Side-chain replacements in a minibinder against a DUF1707 SHOCT-like protein

The target is a DUF1707 SHOCT-like domain-containing protein from Actinomycetes.

Target sequence: MGVDDLASRPKDPNTLIDDDDRDRATQLLKDAYGKGQLTHQQLDQCLDQVLRARTQGQLDVAVAGLPARNPDDRFTIASVGELILRRGRWRVPAELTVATPLARVYLDLSRADLESSVVDLELQVGVGRVRIIVPRHASVDLKDMETGLKGLSYKPGRSAGSGGPRIRIHGMVGLRKLTIRHARFR

Starting binder sequence: DPDEEKLKGGLKFLPDFIKWWDRIVKNNGINETITEDTLKKIIRAMRRALFGDDDDDDDEFEALILKEQ

Every structure and every verdict on binding comes from computation, not measurement.

1. With F to I at position 61, the complex is predicted to be looser than with the parent, here the starting binder. In the binder's third helix, F61 lies against target R104, V105, Y106, R129 and R131, whereas I61 reaches only R104. The broad ring probably covers this surface better than a short, branched side chain. F61 stays.

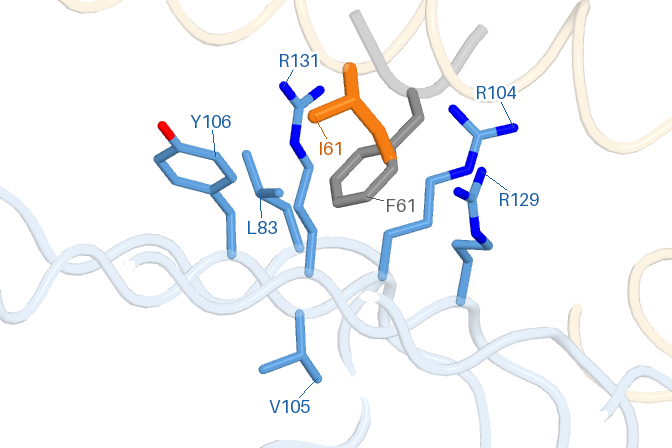
F to I at position 61 near target R104, Y106, R129 and R131, with the old side chain gray, the new one orange and target residues blue. The close-ups each come from a single predicted structure, whose polar contacts are dashed; some don't hold up in repeat predictions, and the text doesn't count them.

2. For L to K at position 64, we expect weaker binding than the parent's. Binder L64 rests on target R104, while K64 finds no steady partner, and binder D57 loses its salt bridge to R104. A positive charge is plausibly unwelcome beside this arginine, and the parent is retained.

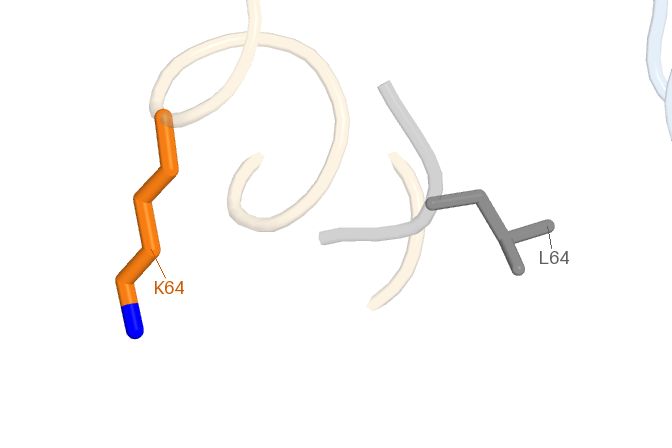
L to K at position 64, with the old binder laid onto the new pose.

3. Consider D to E at position 58, which improves predicted binding. The binder's salt bridge here moves from target R129 to R131, and binder D54 takes up R129 while releasing target K150. The extra methylene may help the acids distribute themselves over this basic patch. This design becomes the parent.

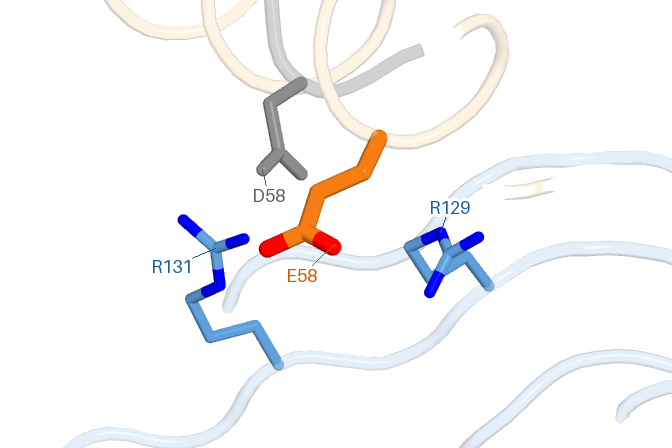
D to E at position 58, with target R129 and R131.

4. Combining W to V at position 21, N to D at position 27 and D to Y at position 57 gives predicted binding about equal to the parent's. Of the target residues that binder W21 touches (V80, A99, T100 and P101), V21 keeps only P101, and D27 loses the contact with target R24. Y57 trades salt bridges for packing and hydrogen bonds among the target's arginines. Gains and losses may cancel, and nothing is carried forward.

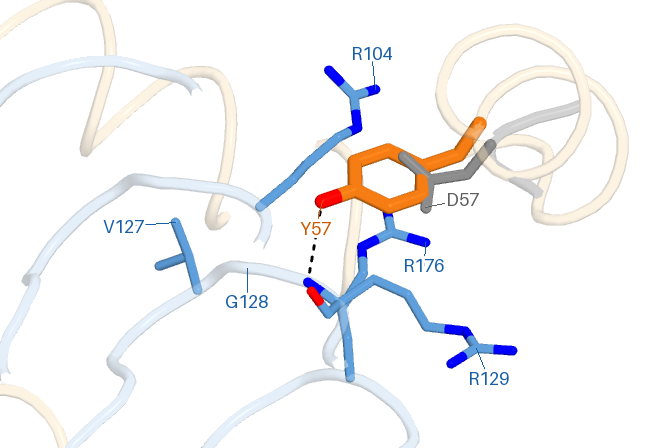
D to Y at position 57, with target R104, R129 and R176.

5. The design with R to E at position 23, D to N at position 57 and E to R at position 68 shows reduced predicted binding. Binder E23 loses the salt bridge to target D20, and N57 loses those to target R104, R129 and R176. R68 preserves the contacts with target L83, L85 and R87. Lost charge pairs are a likely cause, though no single replacement can be blamed. The parent stands.

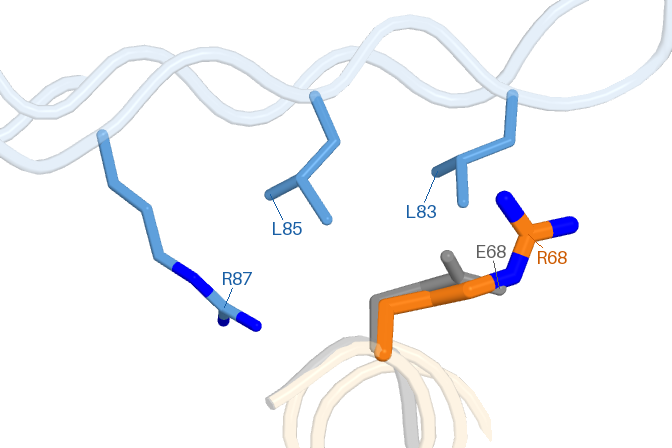
E to R at position 68, with target L83, L85 and R87.

6. With D to F at position 54, E to Q at position 62 and I to S at position 65, the modelled complex is looser than the parent's. Binder F54 lies against target K150 but gives up salt bridges to R129 and R176. Q62 loses the bridge to target R131, and S65 leaves target Y106 and only grazes R87. Any of these losses could matter, and all three replacements are dropped.

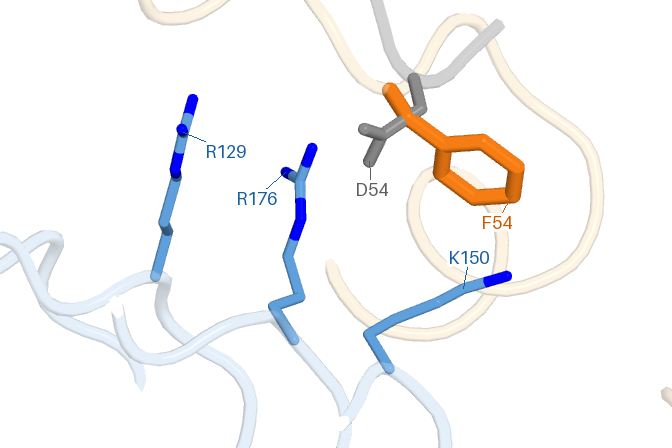
D to F at position 54, with target R129, K150 and R176.

7. For D to Y at position 57 alone, we expect stronger binding than the parent's. Binder D57 forms salt bridges with target R104, R129 and R176. Y57 packs against all three and hydrogen-bonds to R104 and the backbone of R129, consistent with the way aromatic rings lie along arginine side chains. This design becomes the parent, and its gain suggests that the other two replacements in design 4 are jointly costly.

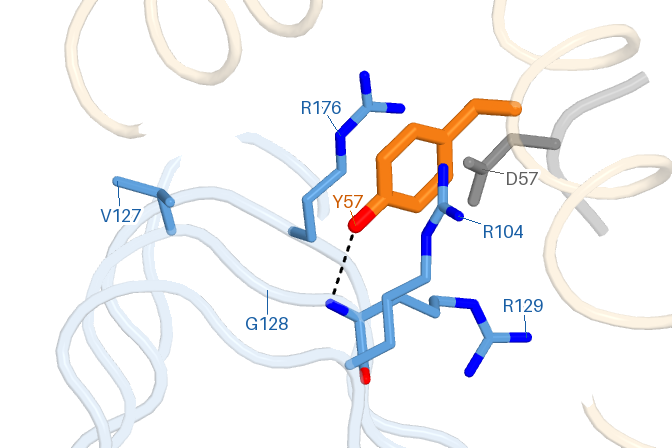
D to Y at position 57, with target R104, V127, G128, R129 and R176.

8. Consider G to L at position 52, in the loop before the binder's third helix, which worsens predicted binding. G52 has no steady target contact, while L52 gains a backbone hydrogen bond to target R176. Farther away, binder W20 and I34 lose contact with target P101. The local contacts do not explain the result, but the loop may need glycine's flexibility. G52 stays.

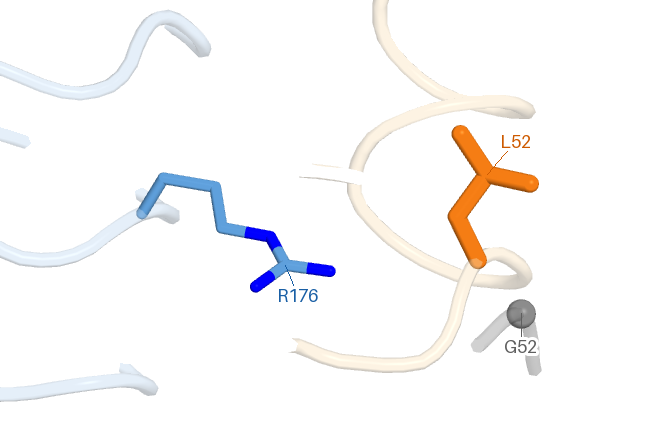
G to L at position 52, with target R176.

9. E to V at position 58 is predicted to bind far more weakly than the parent. In the parent's model, binder E58 packs against target R129 and forms a salt bridge with it. V58 makes no steady contact, the binder shifts, and Y57 loses its hydrogen bond to target R104. The acid appears to help hold this helix in place, and it is retained.

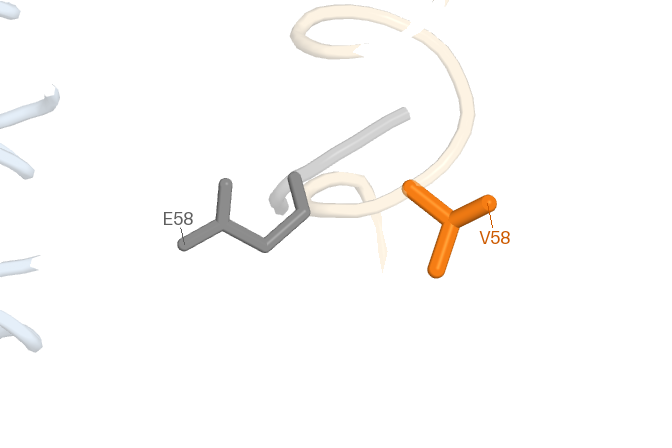
E to V at position 58, with the old binder laid onto the new pose.

10. The design with F to H at position 17 shows reduced predicted binding. In the binder's first helix, F17 packs against target P101, G126 and V127. H17 adds a hydrogen bond to the backbone of P101 but loses V127, and binder W20 loses target M172. With these neighbors, the polar bond apparently fails to repay the lost nonpolar packing. The parent is unchanged.

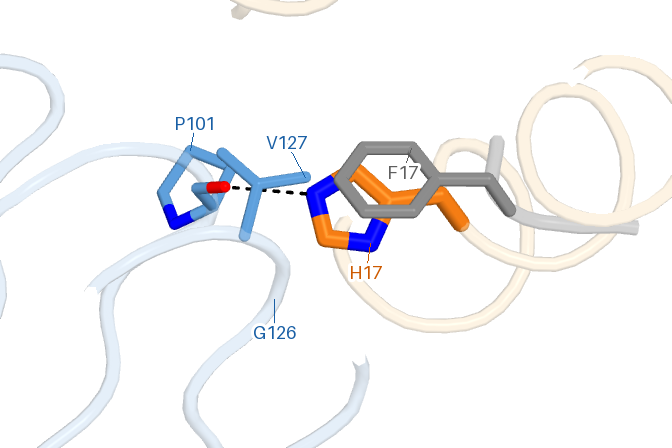
F to H at position 17, with target P101, G126 and V127.

11. With F to H at position 17, W to K at position 20 and T to D at position 38, the complex is likely tighter than the parent's. Binder H17 now hydrogen-bonds to the backbone of target T100 and G126 and packs against P101, Q124, V125 and G126, a surface that W20 occupies in the parent. K20 touches only Q124, D38 rests on target V80, and binder F13 gains contacts with target G126, M172 and L175. Removing the bulky tryptophan may let histidine settle in, although the roles of K20 and D38 are not separated. All three are carried forward.

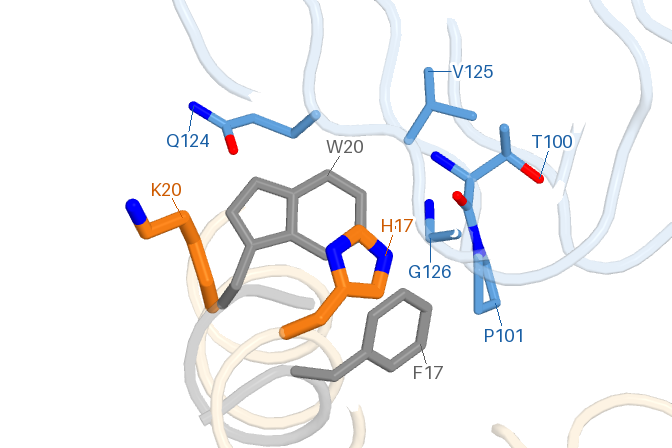
F to H at position 17 and W to K at position 20, with target T100, P101, Q124, V125 and G126 and the old binder laid onto the new pose.

12. For I to V at position 24, we expect binding on par with the parent's. The shorter binder side chain keeps its contact with target A99 and loses Q124, suggesting that the latter contributes little here. The parent keeps I24.

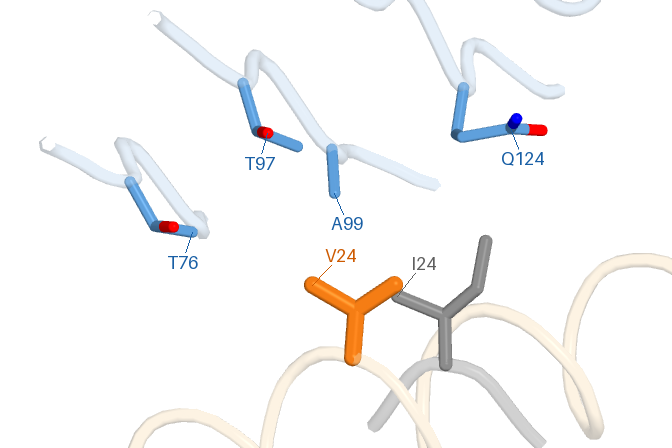
I to V at position 24, with target T76, T97, A99 and Q124.

13. Consider H to S at position 17, D to Y at position 54 and E to D at position 68, which together greatly worsen predicted binding. Binder S17 only brushes target G126, losing the histidine's hydrogen bonds and packing. Y54 forfeits salt bridges to target K150 and R176. D68 forms a bridge to target R87 but leaves L83 and L85. The cost cannot be apportioned among these sites, and the parent stands.

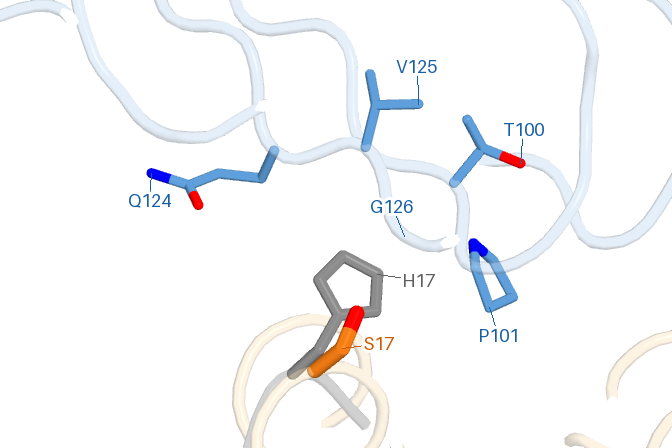
H to S at position 17, with target T100, P101, Q124, V125 and G126.

14. Combining D to E at position 22, D to S at position 53 and L to S at position 64 leaves predicted binding about equal to the parent's. Binder positions 22 and 53 have no steady target contact before or after, and S64 touches target L83 instead of R104. Leucine thus seems dispensable, so the loss in design 2 may owe more to lysine's charge. None of these replacements is adopted.

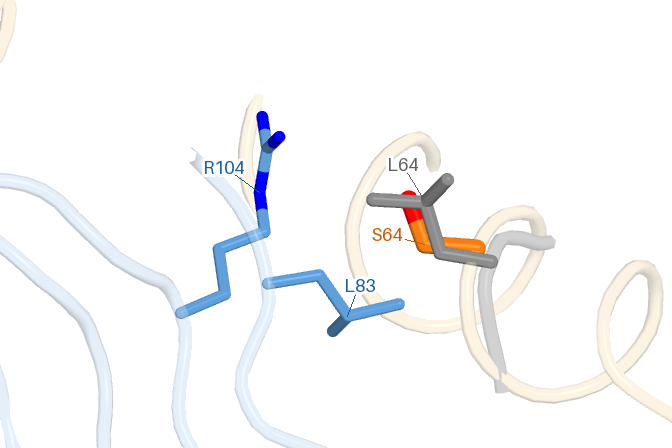
L to S at position 64, with target L83 and R104 and the old binder laid onto the new pose.

15. The design with D to M at position 54 shows greatly reduced predicted binding. Binder D54 forms salt bridges with target K150 and R176, whereas M54 has no steady partner, and nearby Y57 loses its hold on target R129. This single replacement points to a need for the acid, in keeping with designs 6 and 13. D54 stays.

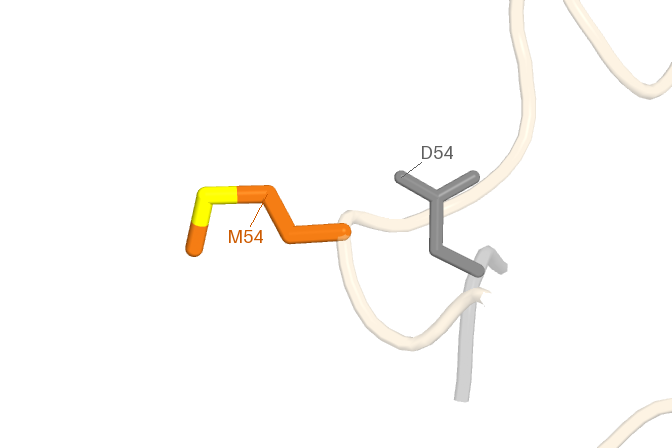
D to M at position 54, with the old binder laid onto the new pose.

The best binder overall is design 11, which carries H17, K20, D38, Y57 and E58. Its interface is modelled with confidence, and it is predicted to bind far better than the starting binder.

Final binder sequence: DPDEEKLKGGLKFLPDHIKKWDRIVKNNGINETITEDDLKKIIRAMRRALFGDDDDYEDEFEALILKEQ

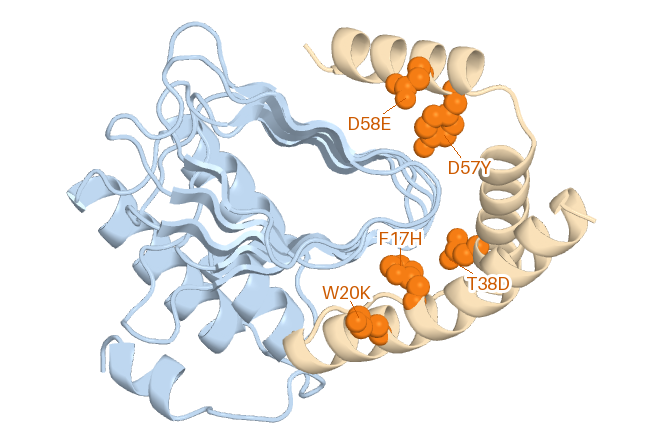
The whole final complex, with the target pale blue, the binder pale orange and the side chains that differ from the start as orange spheres.

Against the target's basic patch of R104, R129, R131, K150 and R176, the predictions favor a mixture of acids and aromatic rings in the binder's third helix. Aspartate at position 54 and glutamate at position 58 supply salt bridges, while tyrosine at position 57 and phenylalanine at position 61 lie along the arginines. Around target A99 to L102 and Q124 to V127, the predictions favor histidine at binder position 17, but only in company with K20 and D38. Binder F13, W21 and I42 provide nonpolar packing in the final model, though none is tested alone.

The predictions argue against nonpolar replacements for the acids at binder positions 54 and 58, isoleucine in place of the ring at position 61, lysine at position 64 and leucine in place of G52. Conservative trimming at position 24 appears tolerated, as do the combined changes at positions 22, 53 and 64.